# Designing a minibinder against EthD

The target is the ethyl tert-butyl ether degradation protein EthD from Novosphingobium.

Target sequence: MVKMRMIALTTPKPGREQEFHDWYNNCHLPELVNQFGFTQASRWELVAKLMGSDTNPYLAIYEWEAEDPMAFLGQMGEAAQSGKLTQSDAQDFGTCYTAVFQALGEPVLPS

Starting binder sequence: RRRRRVIEMRQSRESRRRLLRRIREAESDDDFDAIIDALLAEGFSLDAIVLFFIVLFVILSPGDPKARRRLQIILRRRREEQRRRR

Modelled complex:
């Protein structure tokens, strides 16, 4: 089993921020988690820009665990063809950033 | 070693906006196939292109009314390519 995270850094379109949050919270994350076998998904808001040039105010993290993590993504694509996903154009697709990361080891917890 | 194993579809912001506009403006299946062929000609692997469209249509969910059909097209190409390797 390989532990995976996908991040999405996103920016709502001007004047559509509440629409974007409502869709994400009430439709998008529940639908993805309940339909596609993500172990969890979470949303985060930018509170400080410390180093770097990225300016997206919102982050979503999607987590899964699979023997073949790339096959998982393909299976999600196949399942999406029959699934019921609520769609939204309330974000700026020109500025989003997405990336997939593999765990390098187990989480380090306080002793 | 991460460089050897990283699947990439990185683009400038301007190039991404042009690609997204072309995807939105494509009407026929042949128009969409031409976009895939152009990405292959730019040197992106089919695996990277498939991942890009899955993320676009499922994770970003932009409201493309043709998204299911377009996923069918790109996933069929992936299946055909995998059969050739076997």

All structures and binding changes described here are computed predictions, not experimental observations.

## 1. What does Arg16→Ser + Ile59→Trp + Gly63→Gln + Arg68→Ala do to the starting binder?

Predicted affinity is much lower, so the starting design remains the running best. The variant cannot be placed reliably, leaving its contacts unknown. Binder Ile59, on helix 3, originally nestles against target Met6, Phe38, Tyr62 and Met76. Tryptophan may be too bulky there, though the replaced arginines also supplied hydrogen bonds to the target backbone.

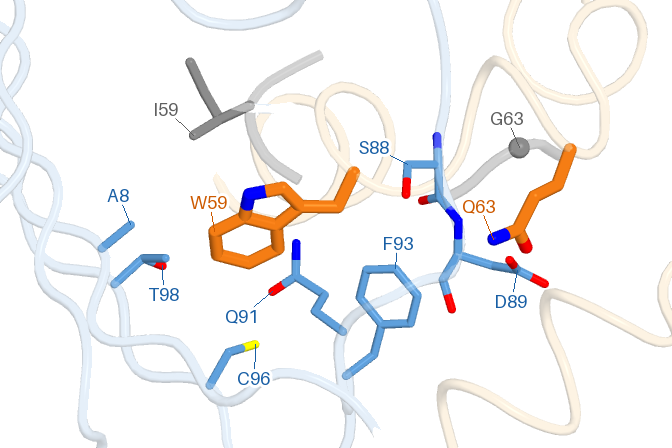
Ile59→Trp and Gly63→Gln laid onto the earlier pose, with old side chains gray, new ones orange and target residues, including Gln91 and Phe93, blue. Dashes in these pictures mark polar contacts in a single prediction; a bond that most other predictions lack is treated as absent in the text.

## 2. How does Arg13→Asp + Val58→Phe + Ile59→Met + Pro62→Tyr fare?

The modelled interaction gets much weaker. Binder Met59 and Tyr62 keep their predecessors' partners, but Phe58 leaves target Phe36 and Met76 for Gly77 and Leu85. The binder's loop also loses its backbone hydrogen bond with target Ser88, so the larger side chains may be unseating helix 3.

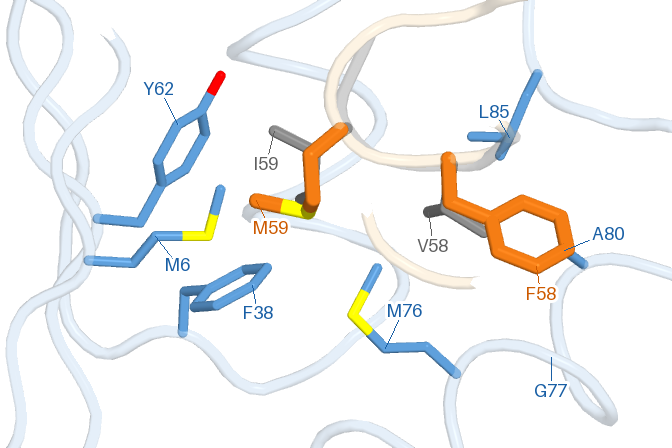
Ile59→Met and Val58→Phe beside target Met6, Tyr62, Met76 and Leu85.

## 3. What follows from Arg17→Asp + Leu71→Val?

Predicted affinity is far lower. On helix 4, binder Val71 retains target Gln81 and adds Gly77. On helix 1, Arg17 grazes target Asp92, whereas aspartate finds no lasting partner. Repulsion between the acids could contribute, as could the loss of the loop's hydrogen bond with target Ser88.

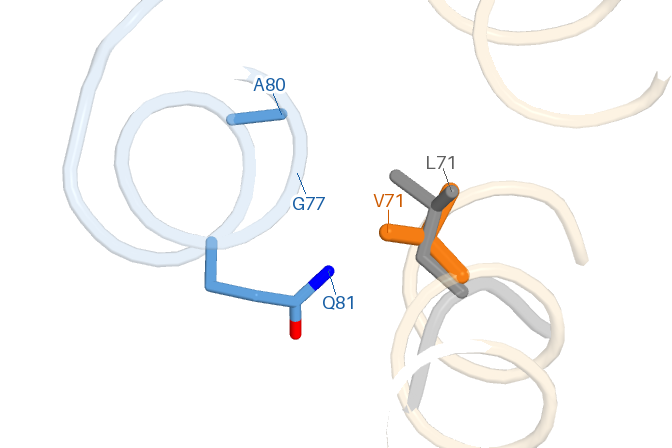
Leu71→Val with target Gly77, Ala80 and Gln81.

## 4. What happens with Val55→Trp + Asp64→Tyr + Arg68→Phe?

The modelled interaction gets weaker. Binder Trp55, on helix 3, reaches target Met6 and hydrogen-bonds to Thr98, while the loop's Tyr64 makes no stable contact. Binder Phe68 still rests on target Gln81 but cannot reproduce arginine's bonds to the backbone of Gln81 and Gly83, which may offset the gains.

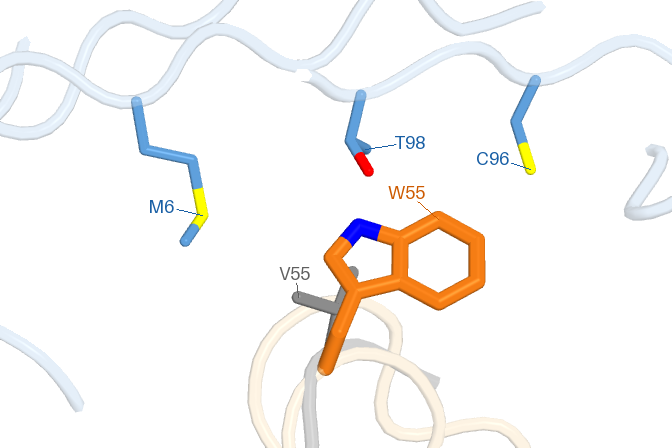
Val55→Trp near target Met6, Cys96 and Thr98.

## 5. How does the binder respond to Leu20→Lys + Val55→Glu + Leu60→Gly?

Its predicted affinity is lower, and its pose shifts. Binder Leu60 covers target Phe93 and Cys96, whereas glycine offers only a backbone hydrogen bond to target Gln91. That lost packing, or Glu55's charge against target Thr98, may outweigh the new bond from binder Lys20 to the backbone of target Phe93.

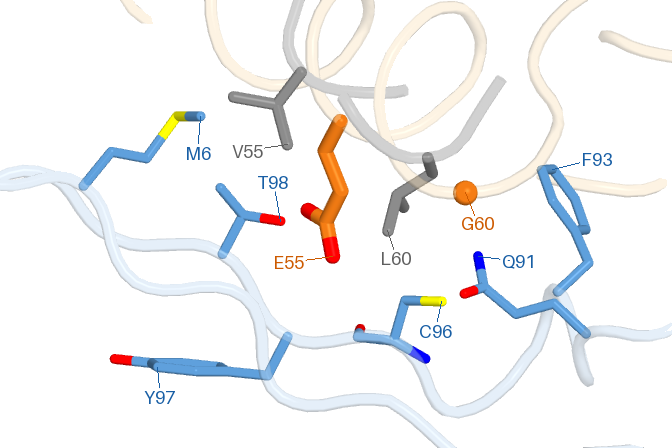
Leu60→Gly and Val55→Glu with target Gln91, Phe93, Cys96 and Thr98.

## 6. What is the effect of Val58→Ile + Ser61→Gly + Gly63→Val?

The result is a much weaker modelled interaction. Binder Ile58 trades target Phe36 for Leu85. In the loop, Gly61 gives up packing on target Trp23 and the backbone bond with Ser88, while Val63 loses the bond to target Gln87. The loop appears to loosen, though no single substitution can be blamed.

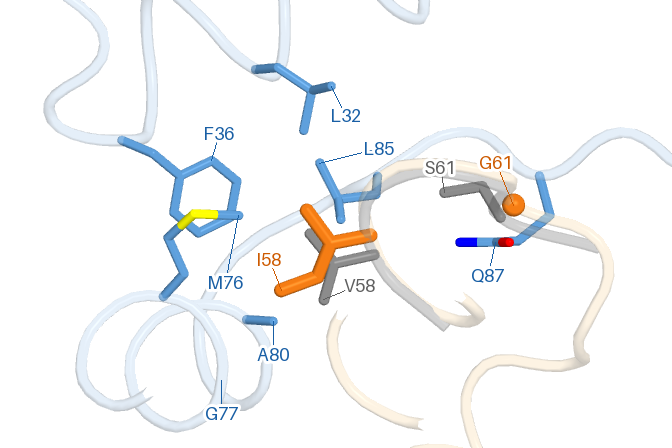
Val58→Ile and Ser61→Gly near target Phe36, Met76, Leu85 and Gln87.

## 7. Where does Arg16→Val + Val55→Glu + Arg68→Thr + Leu75→Tyr lead?

It leads to much lower predicted affinity. Binder Tyr75 lies on target Gly77 and Glu78 as leucine does, and Glu55 gains a hydrogen bond to target Thr98. However, the short Val16 and Thr68 lose the arginines' bonds to the target backbone. Partly burying glutamate may add a cost, since charged groups resist losing their surrounding water.

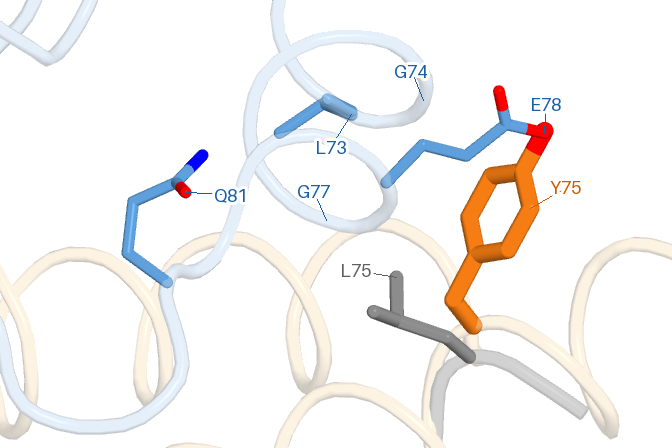
Leu75→Tyr alongside target Gly77, Glu78 and Gln81.

## 8. What comes of Arg17→Lys + Leu60→Lys + Asp64→Ile + Arg68→Pro?

The modelled interaction gets far weaker. Binder Lys60 keeps target Phe93 and Cys96 and bonds to Thr98, but brings charge into largely nonpolar surroundings. Pro68 loses arginine's hydrogen bonds and may distort helix 4. Either could matter, while binder positions 17 and 64 make little contact before or after.

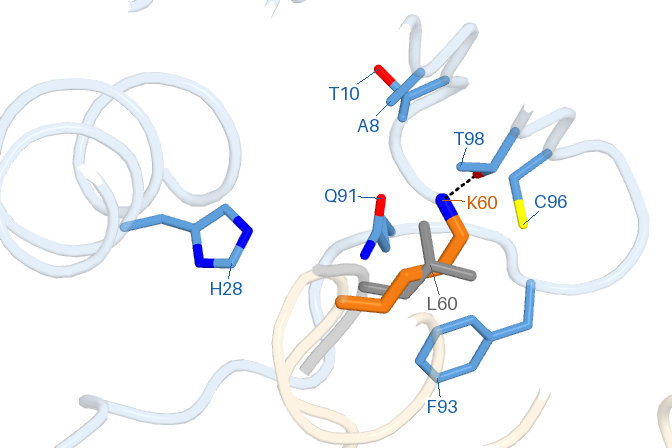
Leu60→Lys among target Ala8, Phe93, Cys96 and Thr98.

## 9. What does Ile54→Val + Ile59→Leu change?

Predicted affinity is lower, so the starting design is still the running best. Binder position 54 switches from target Gly77 to Met76. Leu59 preserves most of isoleucine's contacts, including the backbone bond to target His28, but loses target Phe38. These mild substitutions suggest that shape matters on helix 3 as well as hydrophobicity.

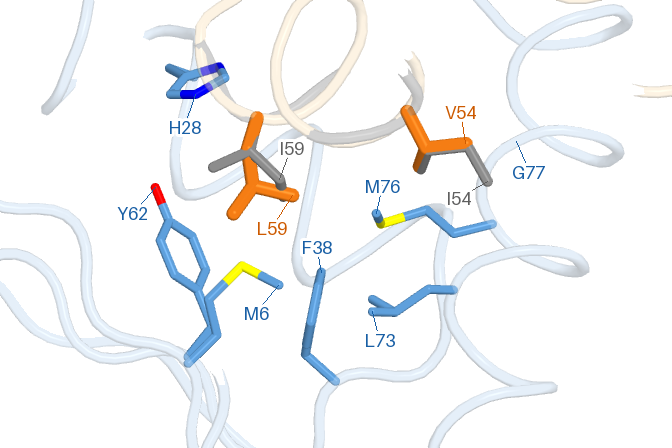
Ile59→Leu and Ile54→Val with target His28, Phe38, Met76 and Gly77.

## 10. How does Arg16→Met + Pro62→Phe + Gly63→Pro fare?

The modelled interaction gets stronger, and this variant becomes the running best. Binder Pro63 exchanges glycine's hydrogen bond for packing against target Gln87, Asp89 and Phe93, while Phe62 puts an aromatic ring against that same phenylalanine. Binder Met16 only skims the surface and loses the bond to target Cys96. A stiffer, better-packed loop may explain the gain, but the substitutions are not tested separately.

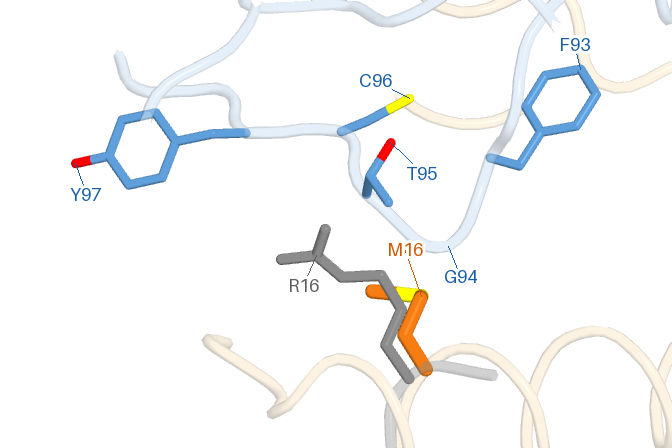
Arg16→Met near target Phe93, Gly94 and Cys96.

## 11. What happens with Met16→Ser + Ile59→Val + Ser61→Phe?

Predicted affinity is much lower than for the running best, and no dependable pose emerges. Valine may underfill the space that binder Ile59 occupies against target Met6, Tyr62 and Met76. Phenylalanine may also crowd the loop where Ser61 meets target Trp23. Without new contacts, both explanations remain tentative.

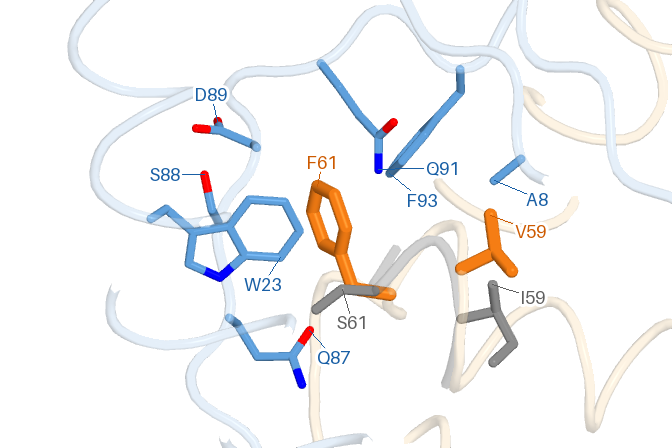
Ile59→Val and Ser61→Phe laid onto the earlier pose, near target Trp23, Gln87 and Ser88.

## 12. What follows from Met9→Phe + Ser61→Gly?

Predicted affinity is higher, and both substitutions are carried forward. Binder Gly61 gives up serine's contact with target Trp23 but restores the backbone hydrogen bond with Ser88, lost in step 10. The backbone of binder Phe57 also bonds to target Gln87. Position 9 has no lasting contact either way, making glycine the likelier contributor. Its different showing in step 6 suggests that it depends on its neighbours, now Phe62 and Pro63.

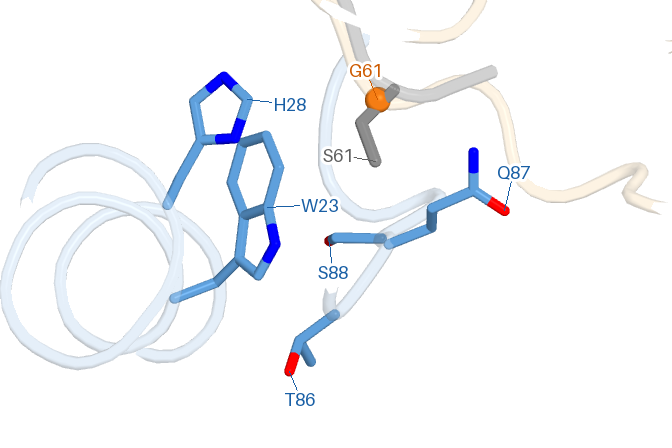
Ser61→Gly beside target Trp23, Gln87 and Ser88.

## 13. What is the effect of Arg13→Gln + Val58→Ile?

The modelled interaction is about the same, and the running best stands. Binder Ile58 touches target Met76 and Ala80 just as valine does, so its extra carbon seems to be tolerated. On helix 1, Gln13 only brushes target Thr95, where arginine packs more closely.

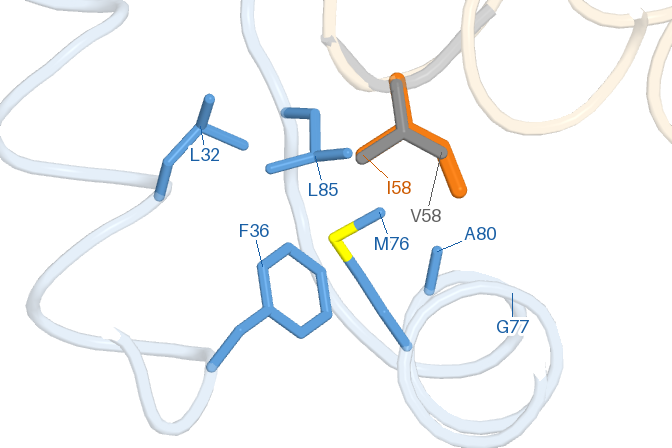
Val58→Ile with target Phe36, Met76 and Ala80.

## 14. Where does Gly61→Gln + Pro63→Asn + Arg69→Tyr lead?

Predicted affinity ends up lower. Binder Gln61 reaches target Trp23, His28, Leu85 and Gln87 but forfeits the backbone bond with Ser88. Asn63 rests only on target Gln87, and Tyr69 makes no steady contact. Binder Phe57 and Phe62 also lose their backbone bonds to target Gln87, suggesting that added side-chain contact cannot replace a well-seated loop.

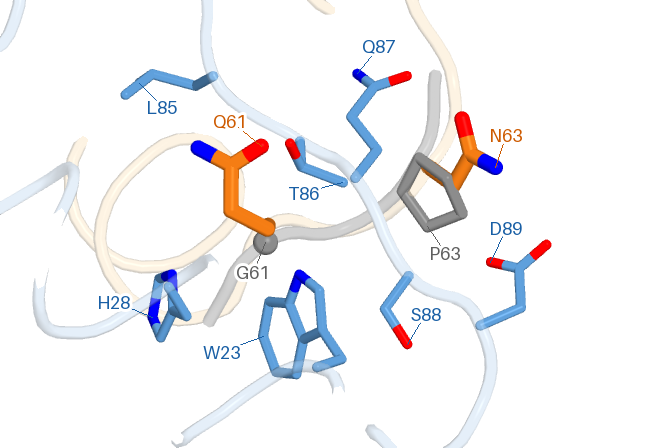
Gly61→Gln and Pro63→Asn among target Trp23, His28, Gln87 and Ser88.

## 15. What does Ile54→Thr + Asp64→Glu do?

It leaves predicted affinity essentially unchanged, and neither substitution is kept. Binder Ile54 lies against target Gly77, which the smaller threonine only grazes. Either acid at binder position 64 makes just a glancing contact with target Gln87. Both positions seem to allow some variation.

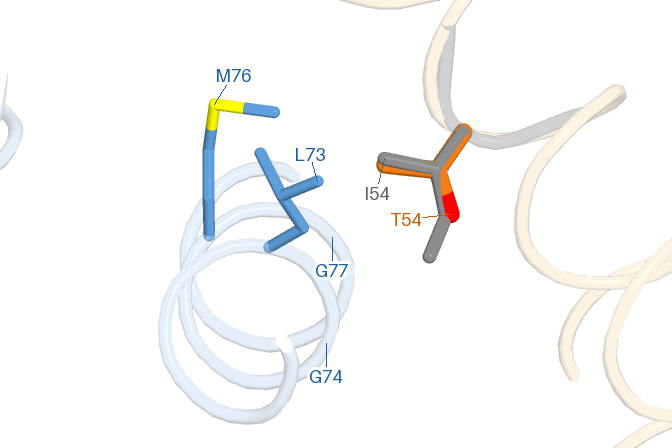
Ile54→Thr near target Leu73, Met76 and Gly77.

## 16. How does the binder respond to Ile7→Phe + Leu60→Phe + Pro63→Ala + Arg68→Lys?

Its modelled interaction gets weaker. Binder Phe7 settles on target Met70, Phe60 extends to target Ala8 and Thr10, and Lys68 stays peripheral. Meanwhile, Ala63 loses proline's contact with target Phe93, and binder Val55 leaves target Thr98. Crowding at position 60 or a more flexible loop could outweigh the new packing.

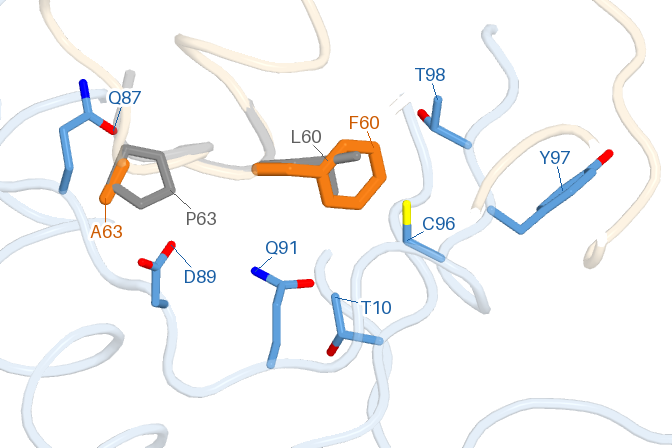
Leu60→Phe and Pro63→Ala with target Thr10, Gln87, Asp89 and Thr98.

## 17. What comes of Leu20→Met + Val58→His + Leu60→Val + Phe62→Met?

Predicted affinity is far lower. Both new methionines keep contact with target Phe93, but the polar His58 loses target Met76 and the shorter Val60 loses target Thr98. Backbone bonds from binder positions 61 and 62 to target Ser88 and Gln87 also disappear. A poorer fit along helix 3 may be spreading into the loop.

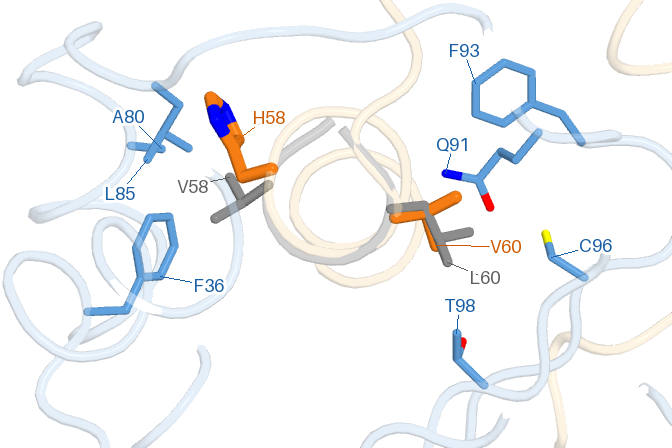
Leu60→Val and Val58→His beside target Phe36, Ala80, Phe93 and Thr98.

## 18. What happens with Arg17→Tyr + Val58→Ile + Arg68→Ala + Arg78→Gln?

The modelled interaction gets stronger, giving a new running best. Binder Tyr17 replaces a salt bridge to target Asp92 with a hydrogen bond and packing. Ile58 adds target Phe36, Ala68 fits against target Gln81, and position 78 remains without a steady partner. Since Ile58 brings no evident gain in step 13, the benefit probably involves the other substitutions or their combination with it.

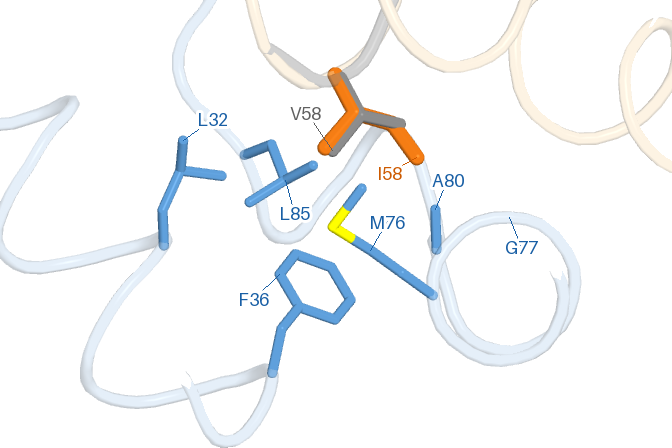
Val58→Ile among target Leu32, Phe36, Met76 and Ala80.

## 19. What does Arg24→Glu + Ala68→Gln change?

Predicted affinity stays about level, so the running best is retained. Binder Glu24 removes a positive charge near target Lys13 but also loses the salt bridge with target Asp89, effects that may cancel. Gln68 adds hydrogen bonds to the backbone of target Ala80, Gln81 and Gly83, perhaps merely replacing bonds to water.

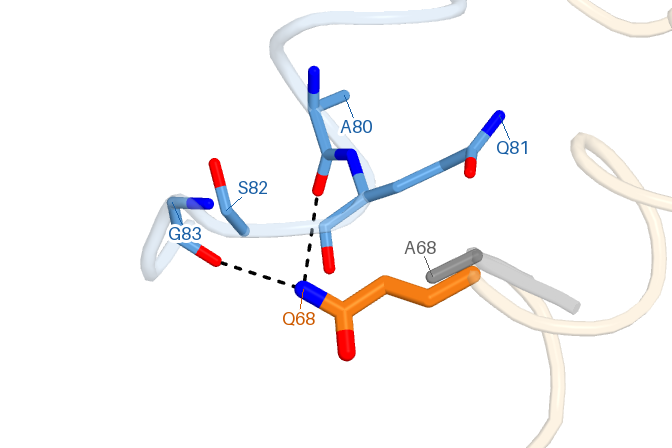
Ala68→Gln with target Ala80, Gln81 and Gly83.

## What the target wants from a binder

The overall best design comes from step 18 and includes the substitutions from steps 10 and 12. Its predicted affinity is much higher than that of the starting binder, and its interface is modelled with confidence.

Final binder sequence: RRRRRVIEFRQSRESMYRLLRRIREAESDDDFDAIIDALLAEGFSLDAIVLFFIVLFIILGFPDPKAARRLQIILRRQREEQRRRR

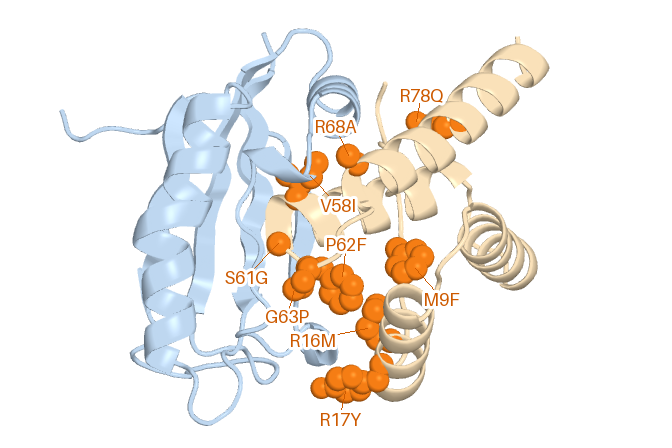
The whole final complex, with the target pale blue, the binder pale orange and side chains that differ from the start as orange spheres.

The predictions favor medium-sized aliphatic side chains on binder helix 3. Ile59 sits against target Met6, Tyr62 and Met76, and Leu60 against target Phe93, Cys96 and Thr98. Val55 covers target Thr98, while isoleucine or valine at position 58 meets target Met76 and Ala80.

In the following loop, they favor Gly61, Phe62 and Pro63 together, combining backbone hydrogen bonds to target Gln87 and Ser88 with packing on target Phe93. Around this core, the best design places Tyr17 at target Asp92, Leu20 at target Phe93, and Leu75 and Arg79 at target Glu78. Binder positions 54 and 64 appear more permissive, and the original arginines at 16 and 68 are dispensable in this setting.

The predictions argue against adding charge or changing side-chain size or shape at binder positions 55, 59 and 60, and against rings at 58 or large side chains at 61. Because substitutions always come in groups, these preferences are inferences. Overall, the modelled interaction benefits more from a snug helix and a well-seated loop than from extra contacts alone.